# Shaping an antibody interface against a DUF86 protein

The target is a DUF86 domain-containing protein from a Flavobacteriales bacterium: MSEVRSDRVLIEHILEAIDQVLHYTKGMDLRAFLDNRLVQDGVIRNFMVMGEATKRISSEVRSAYPNVEWKKIAGMRDKLVHDYLGIDKHAVWLTVERVLPDARKRLEEIKDQLD

The starting binder is an antibody Fv: VH: EVQLQESGPSLVKPSQTLSLTCSVTGDSISRHSWSWIRKFPGNKLEYMGYIRSNGDTDYHPSLKSRISITRDTSKNQYYLQLNSVTTEDTATYYCARVYGGYWGQGTSVTVSS VL: DIVLTQSPATLSVTPGDSVSLSCRASQSVSNSLHWYQQKSHESPRLLIKYASTRLSGIPSRFSGSGSGTDFTLSINSVETEDFGMYFCQQNEFDPYTFGGGTKLEIK

Here is the predicted structure of the unmutated complex.
Amino acid sequence: MSEVRSDRVLIEHILEAIDQVLHYTKGMDLRAFLDNRLVQDGVIRNFMVMGEATKRISSEVRSAYPNVEWKKIAGMRDKLVHDYLGIDKHAVWLTVERVLPDARKRLEEIKDQLD
Amino acid sequence: EVQLQESGPSLVKPSQTLSLTCSVTGDSISRHSWSWIRKFPGNKLEYMGYIRSNGDTDYHPSLKSRISITRDTSKNQYYLQLNSVTTEDTATYYCARVYGGYWGQGTSVTVSS
Amino acid sequence: DIVLTQSPATLSVTPGDSVSLSCRASQSVSNSLHWYQQKSHESPRLLIKYASTRLSGIPSRFSGSGSGTDFTLSINSVETEDFGMYFCQQNEFDPYTFGGGTKLEIK
Repeated sequence: MSEVRSDRVLIEHILEAIDQVLHYTKGMDLRAFLDNRLVQDGVIRNFMVMGEATKRISSEVRSAYPNVEWKKIAGMRDKLVHDYLGIDKHAVWLTVERVLPDARKRLEEIKDQLD
Repeated sequence: EVQLQESGPSLVKPSQTLSLTCSVTGDSISRHSWSWIRKFPGNKLEYMGYIRSNGDTDYHPSLKSRISITRDTSKNQYYLQLNSVTTEDTATYYCARVYGGYWGQGTSVTVSS
Repeated sequence: DIVLTQSPATLSVTPGDSVSLSCRASQSVSNSLHWYQQKSHESPRLLIKYASTRLSGIPSRFSGSGSGTDFTLSINSVETEDFGMYFCQQNEFDPYTFGGGTKLEIK
């Protein structure tokens, strides 16, 4: 039966992290994002949370919902956590703008279907 | 096992408000999104709207001025209110979980003088 | 609103025939297209979710395919319990919409 970190709970944590990122970046454009170290750090931290939680989602859920780009969501963690060089703030912003809204929709649909 | 059951009047007069209740067992309504769907004579289905797990609602634009979907999580029930009905609102009304294919049995509502 | 056009409106077949039911969306709904069966005096029954994922308990003779705007429900070797109405439904865009249905009936 369900454990402490069931797939539903993991998805809830991912959605909370997405909502926090969308809150932090509300009303910004790319230039504003690049000029705001505090927002950048907050977004990057939430990307790490999302990546770690996504890695723990069961293979059963990932196989049942192949329309979600699981590797892309998980990969932001790996992209952000290398040797302190090569963090691409442009790519971070594009993820916020282009990837997160669709991911949010898909993950909410999955959460709603889990018991 | 998730079960849904519609209840309410089978006959409503024009210009009145249609009020229906969906009673849910086997699941907490606060964990999912829940919808009202109706089937007109002639087998046309209309997705009237739904209430999300966070309480936000989404309504069909043609109904937005007269529809309300609400819930009472302590009773594990959610509700349809459709104001100012006409004979065109005669249909079988279903409650359903938005995802997963869980539907009530449906309740027939006739709008007639 | 996304219009889902189902064809044919009626399919008359003999048990054992294999059939395909079409659903065409007025714009891309990605794979957010679902198939329901409704028999007389019953609630709709979800057969296929997300274009091709068969729900538990649905016979393997039912399969779904397609993405974007063109979707197909296939029934290999129709059985007598399969006769009834079939609807497609999309949930990519609000409002969610249903197709007009295909009636599968005995010849």

The site combines helix and loop residues of the target. It takes in R8, the uncharged stretch from S63 to N67, and a charge-rich C-terminal segment from D102 to D115. HC and LC denote the binder's heavy and light chains, numbered sequentially rather than by an antibody scheme. All structures and effects here are computed predictions, with no laboratory measurement behind them. Each step modifies the current lead, meaning the best design so far, and is compared with it.

## The CDR loops and nearby framework

Step 1 swaps Y to W at HC position 99 and S to R at LC position 32, which is predicted to leave an about equally good binder. Neither the starting design nor the variant docks with confidence, so contacts cannot explain the result. The starting design remains the current lead.

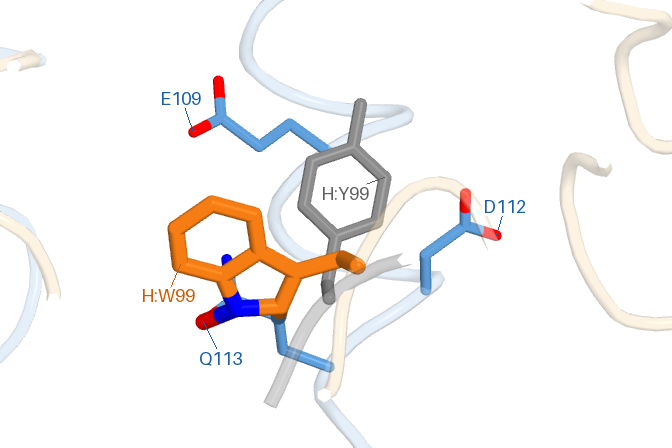
Y to W at HC position 99, with the old side chain in gray, the new one in orange, and target E109, D112 and Q113 in blue. The close-ups each come from a single predicted structure, whose polar contacts are dashed; the discussion ignores those that don't recur across predictions.

In step 2, S to N at HC position 33 with K to Q at LC position 49 weakens predicted binding. The pair enlarges a polar CDR-H1 side chain and removes a framework charge, but there is still no reliable pose to interpret. Neither is kept.

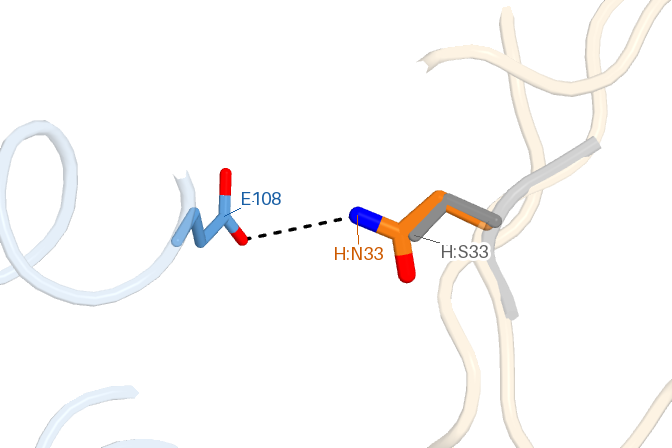
S to N at HC position 33 near target E108, with the old binder overlaid on the new pose.

The step 3 variant, R to Q at HC position 97 and S to Y at LC position 30, has lower predicted affinity than the current lead. Losing a positive charge might be unhelpful at a site with several acidic residues, although the binder's placement remains too uncertain to tell. Both substitutions are dropped.

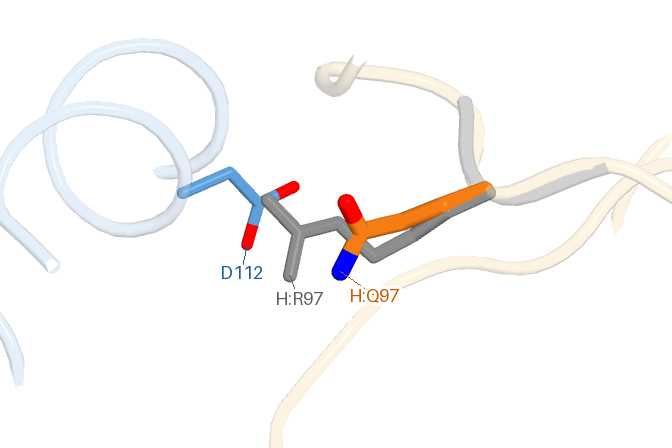
R to Q at HC position 97 near target D112, with the old binder overlaid on the new pose.

## The light chain and the target's C-terminal helix

Step 4 combines S to K at LC position 30 with N to F at LC position 91, and is predicted to be affinity-enhancing. A credible pose now emerges. In CDR-L1, K30 forms a salt bridge with target D102, despite lying near the like charge of target R106. In CDR-L3, F91 rests against target E109. Either contact could help settle the binder, and both substitutions enter the current lead.

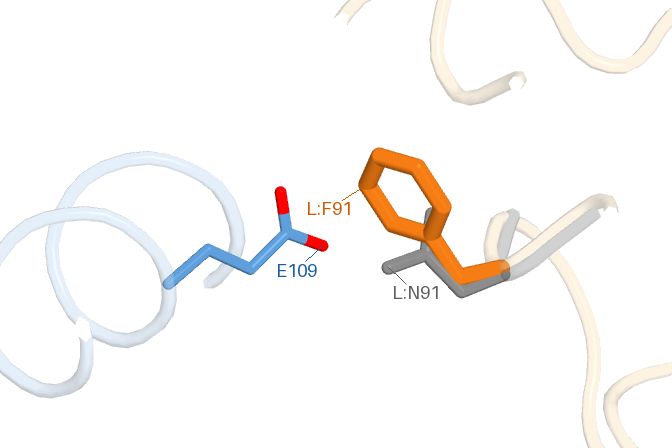
N to F at LC position 91, beside target E109.

Step 5 tries S to Q at LC position 32 and Y to H at LC position 50, and modelled binding drops. In the current lead, LC S32 hydrogen-bonds to target R106. LC Y50, in CDR-L2, lies against target Y65 and N67 and hydrogen-bonds to target E109 and Q113. Glutamine may be too long for the first role, or histidine too short for the second. The variant has no dependable pose and is set aside.

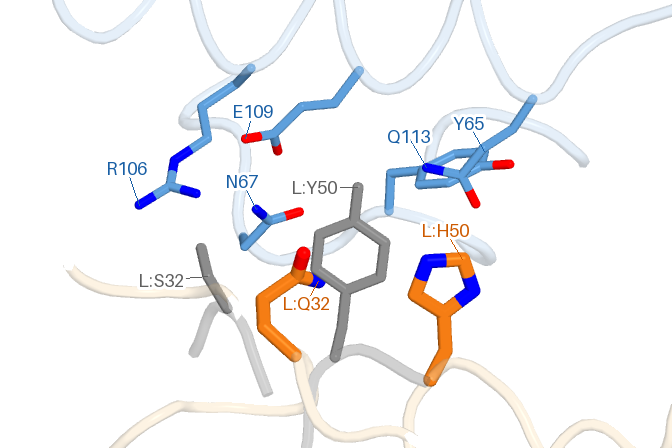
Y to H at LC position 50 and S to Q at LC position 32, with target Y65, N67, R106, E109 and Q113.

## The heavy chain loops and the target's C-terminal end

Once step 6 introduces R to D at HC position 31 and T to W at LC position 53, the predicted interaction weakens sharply. HC R31, in CDR-H1, lies along target R8 despite their shared charge, with backbone-mediated hydrogen bonds to target R8 and D115. LC T53 only grazes target A64. A short, acidic aspartate may be unwelcome near target D115, or tryptophan may be too bulky. The pose becomes uncertain, and the current lead stands.

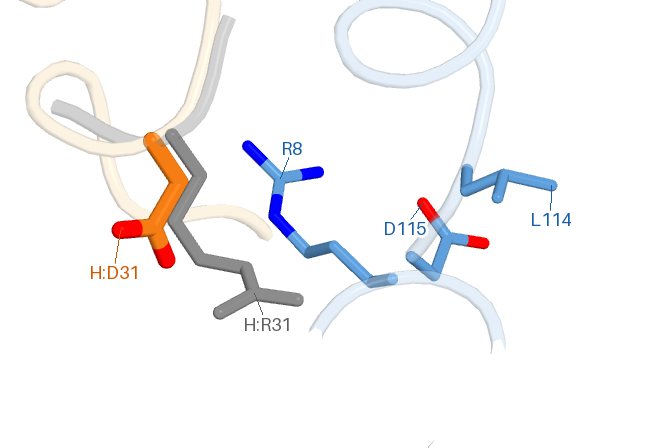
R to D at HC position 31 near target R8, L114 and D115, with the variant overlaid on the earlier pose.

Step 7 swaps Y to T at HC position 99 and K to N at LC position 30, which is expected to leave a much weaker binder. HC Y99, in CDR-H3, spreads across target E109, D112 and Q113, a surface threonine is probably too small to cover. Neutral asparagine cannot reproduce the salt bridge from LC K30 to target D102. Either loss could explain why the variant no longer docks convincingly, and it is discarded.

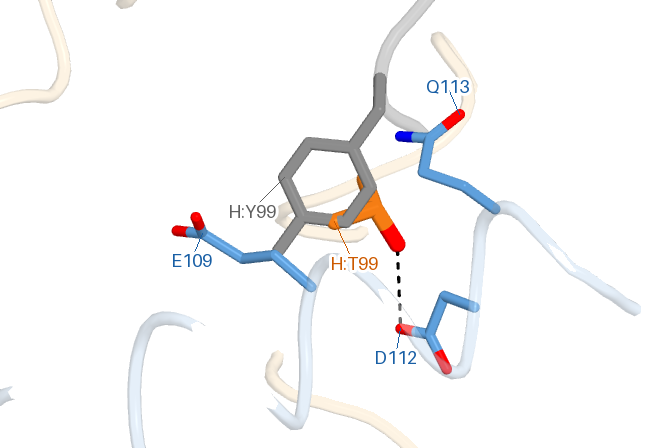
Y to T at HC position 99, with target E109, D112 and Q113.

In step 8, S to A at HC position 53 with F to Q at LC position 91 has essentially no effect on predicted binding. HC S53, in CDR-H2, only brushes target K111 and D112, and alanine makes no lasting contact. LC Q91 gives up the packing against target E109 and just reaches target R106. Meanwhile, LC Y50 gains packing against target E109, and HC R31 loses its packing and hydrogen bonds. The ring at LC position 91 therefore looks dispensable here, but the current lead is retained.

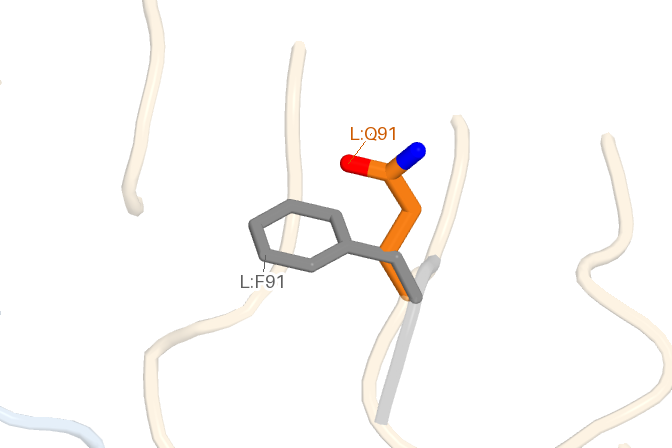
F to Q at LC position 91, with the old binder overlaid on the new pose and no target residue near enough to draw.

## Around target P66 and D115

The step 9 variant, K to N at LC position 49 and Y to L at LC position 50, has far lower predicted affinity. LC K49 hydrogen-bonds to target Y65, which the shorter asparagine may not reach. Leucine lacks both the ring and the hydroxyl that let LC Y50 combine packing with hydrogen bonding. No trustworthy pose remains, and neither substitution is kept.

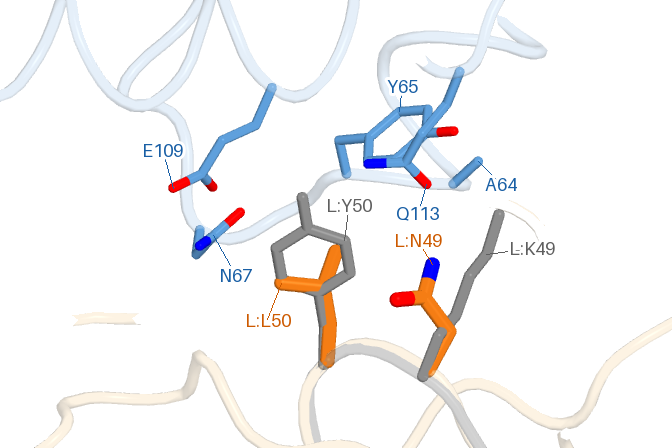
Y to L at LC position 50 and K to N at LC position 49, overlaid on the earlier pose, with target A64, Y65, N67, E109 and Q113.

Step 10 pairs H to R at HC position 32 with N to L at LC position 31, and is computed to be affinity-enhancing. HC H32 hydrogen-bonds to the backbone of target D112. Arginine keeps that bond, packs against the same residue, bonds to the backbone of target L114 and forms a salt bridge with target D115, although target R8 is close.

LC N31 scarcely meets target N67, whereas leucine settles against target P66 and N67. LC K49 also gains a hydrogen bond to target Q113. Both charge pairing and nonpolar packing plausibly contribute, and the variant becomes the current lead.

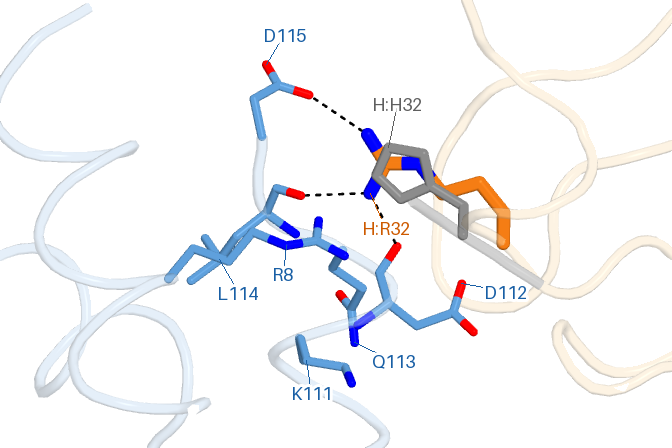
H to R at HC position 32, with target R8 and K111 through D115.

## CDR-H3 and the surrounding loops

Step 11 tries Y to N at HC position 99 and L to Y at LC position 31, and modelled binding drops steeply. Asparagine offers much less surface to target E109, D112 and Q113, while tyrosine may be too large where LC L31 meets target P66 and N67. These remain guesses because the variant cannot be placed reliably. The current lead is unchanged.

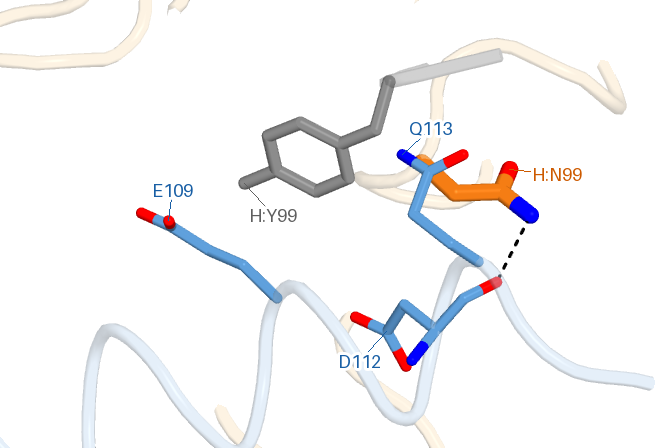
Y to N at HC position 99, with target E109, D112 and Q113.

Once step 12 introduces R to D at HC position 31 and Y to Q at HC position 99, the predicted interaction weakens. HC D31 makes a backbone hydrogen bond with target R8 but loses the bond to target D115. HC Q99 still covers target E109 and Q113 but misses D112, and LC L31 slips off target N67. New contacts from HC R32, R52 and R97, to target K111, E108 and D112 respectively, apparently do not compensate. The pair is dropped.

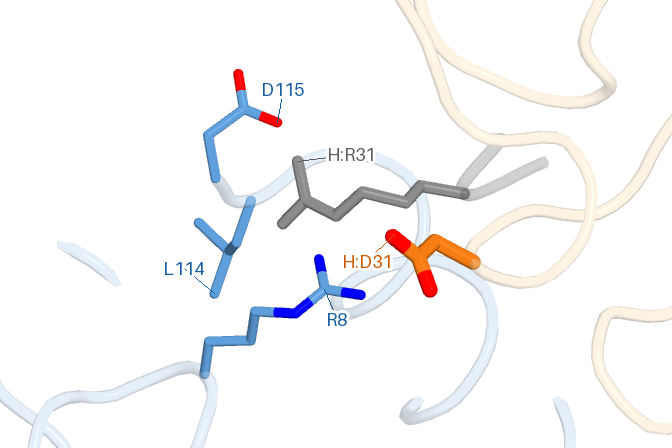
R to D at HC position 31, with target R8, L114 and D115.

Step 13 swaps V to L at HC position 98 and Y to K at LC position 50, which is predicted to leave a weaker binder. HC V98 has no stable target contact, and leucine only skims target D112. LC K50 stays against target Y65 and gains a salt bridge with target E109, but gives up tyrosine's contacts with target N67 and Q113. LC L31 also loses its packing against target N67. A new salt bridge evidently need not repay lost packing and hydrogen bonding, and the current lead stays.

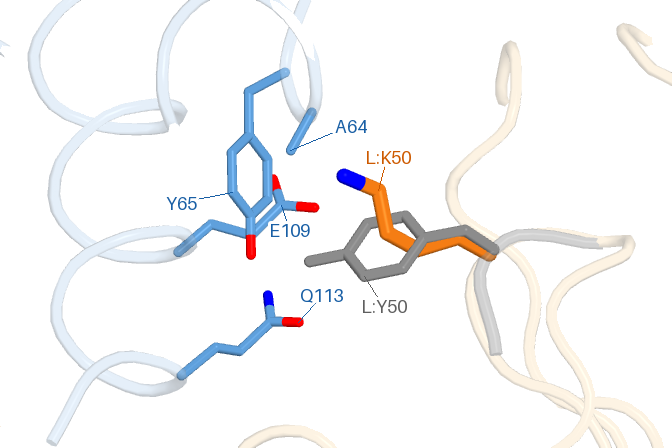
Y to K at LC position 50 near target A64, Y65, E109 and Q113, with the old binder overlaid on the new pose.

## CDR-H1 and the light chain loops

In step 14, R to F at HC position 32 with F to I at LC position 91 greatly weakens predicted binding. Phenylalanine cannot supply arginine's side-chain hydrogen bonds or its salt bridge to target D115. LC F91 has only marginal contact with target E109 by now, so the HC substitution is the likelier cause, though it is not tested alone. The pose loses definition, and both are rejected.

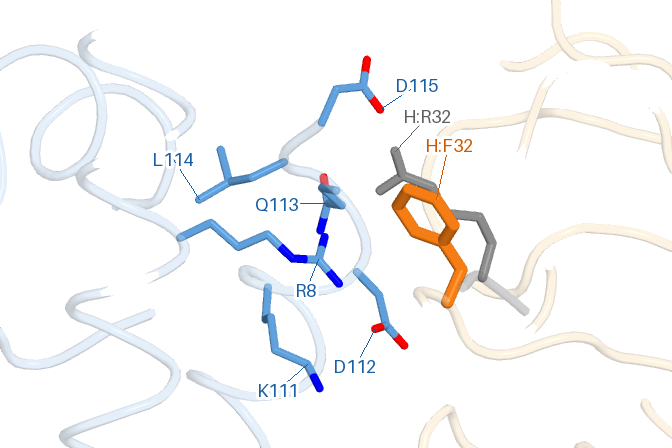
R to F at HC position 32, with target R8 and K111 through D115.

The step 15 variant, T to V at LC position 53 and R to L at LC position 54, has far higher predicted affinity. LC T53 has no persistent contact at this stage, whereas valine nestles against target A64 and P66. Trading a hydroxyl for a methyl preserves size and probably suits this nonpolar patch. LC position 54 makes no stable target contact before or after, so contacts do not explain any share it has in the gain. Both CDR-L2 substitutions join the current lead.

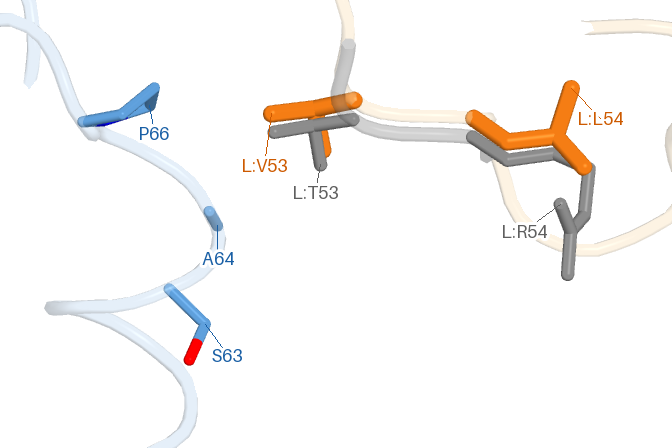
T to V at LC position 53 and R to L at LC position 54, with target S63, A64 and P66.

Step 16 combines S to Y at HC position 33 with L to S at LC position 31, and is predicted to be strongly affinity-reducing. Tyrosine replaces the hydrogen bonds between HC S33 and target D112 with packing alone, while LC S31 lets go of target P66 and N67. Elsewhere, LC E92 loses its salt bridge to target K105, LC K49 switches from target Q113 to Y65, and HC R32 gains packing against target D112. The losses at either substituted position could be responsible, and the variant is not carried forward.

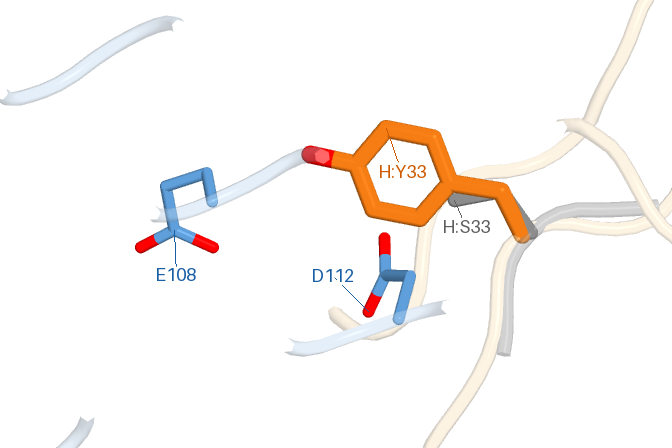
S to Y at HC position 33, with target E108 and D112.

## The whole interface

The best design overall comes from step 15: VH: EVQLQESGPSLVKPSQTLSLTCSVTGDSISRRSWSWIRKFPGNKLEYMGYIRSNGDTDYHPSLKSRISITRDTSKNQYYLQLNSVTTEDTATYYCARVYGGYWGQGTSVTVSS VL: DIVLTQSPATLSVTPGDSVSLSCRASQSVKLSLHWYQQKSHESPRLLIKYASVLLSGIPSRFSGSGSGTDFTLSINSVETEDFGMYFCQQFEFDPYTFGGGTKLEIK

It carries R32 on the HC and K30, L31, V53, L54 and F91 on the LC. Its interface is modelled with confidence, and it is predicted to bind far better than the starting design.

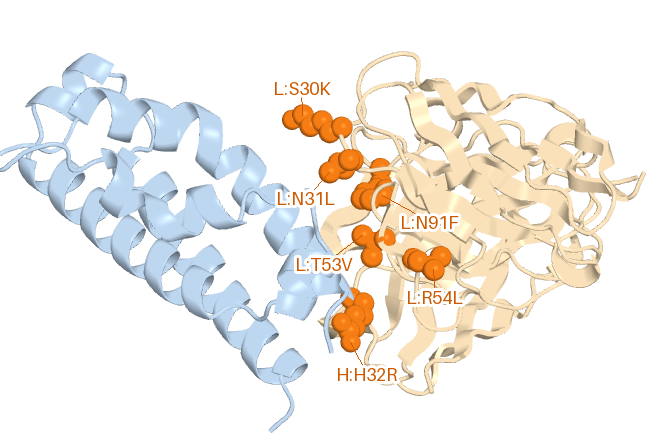
The final complex, with the target in pale blue, the binder in pale orange and the side chains that differ from the start as orange spheres.

## What this target wants from a binder

Because the substitutions come in pairs, preferences at single positions are inferences. Along the target's C-terminal segment, the predictions favor complementary charges and well-placed hydrogen bonds. HC R32 pairs with target D115, LC K30 with target D102, and LC E92 with target K105 and R106. Small polar side chains appear to suit HC position 33, facing target D112, and LC position 32, facing target R106, while the longer LC K49 reaches target Q113.

Around target A64, P66 and N67, the predictions favor modestly sized aliphatic residues, namely LC V53 and L31. They also favor tyrosine at HC position 99, for broad packing along the helix, and at LC position 50, where it links the target's Y65 to N67 loop with Q113. HC position 53 and LC position 91 seem less demanding.

The predictions argue against replacing either tyrosine with a smaller or nonaromatic residue, putting an acid at HC position 31, or placing phenylalanine at HC position 32. They likewise discourage enlarging HC S33 and exchanging LC L31 for either a small polar or a bulky aromatic side chain.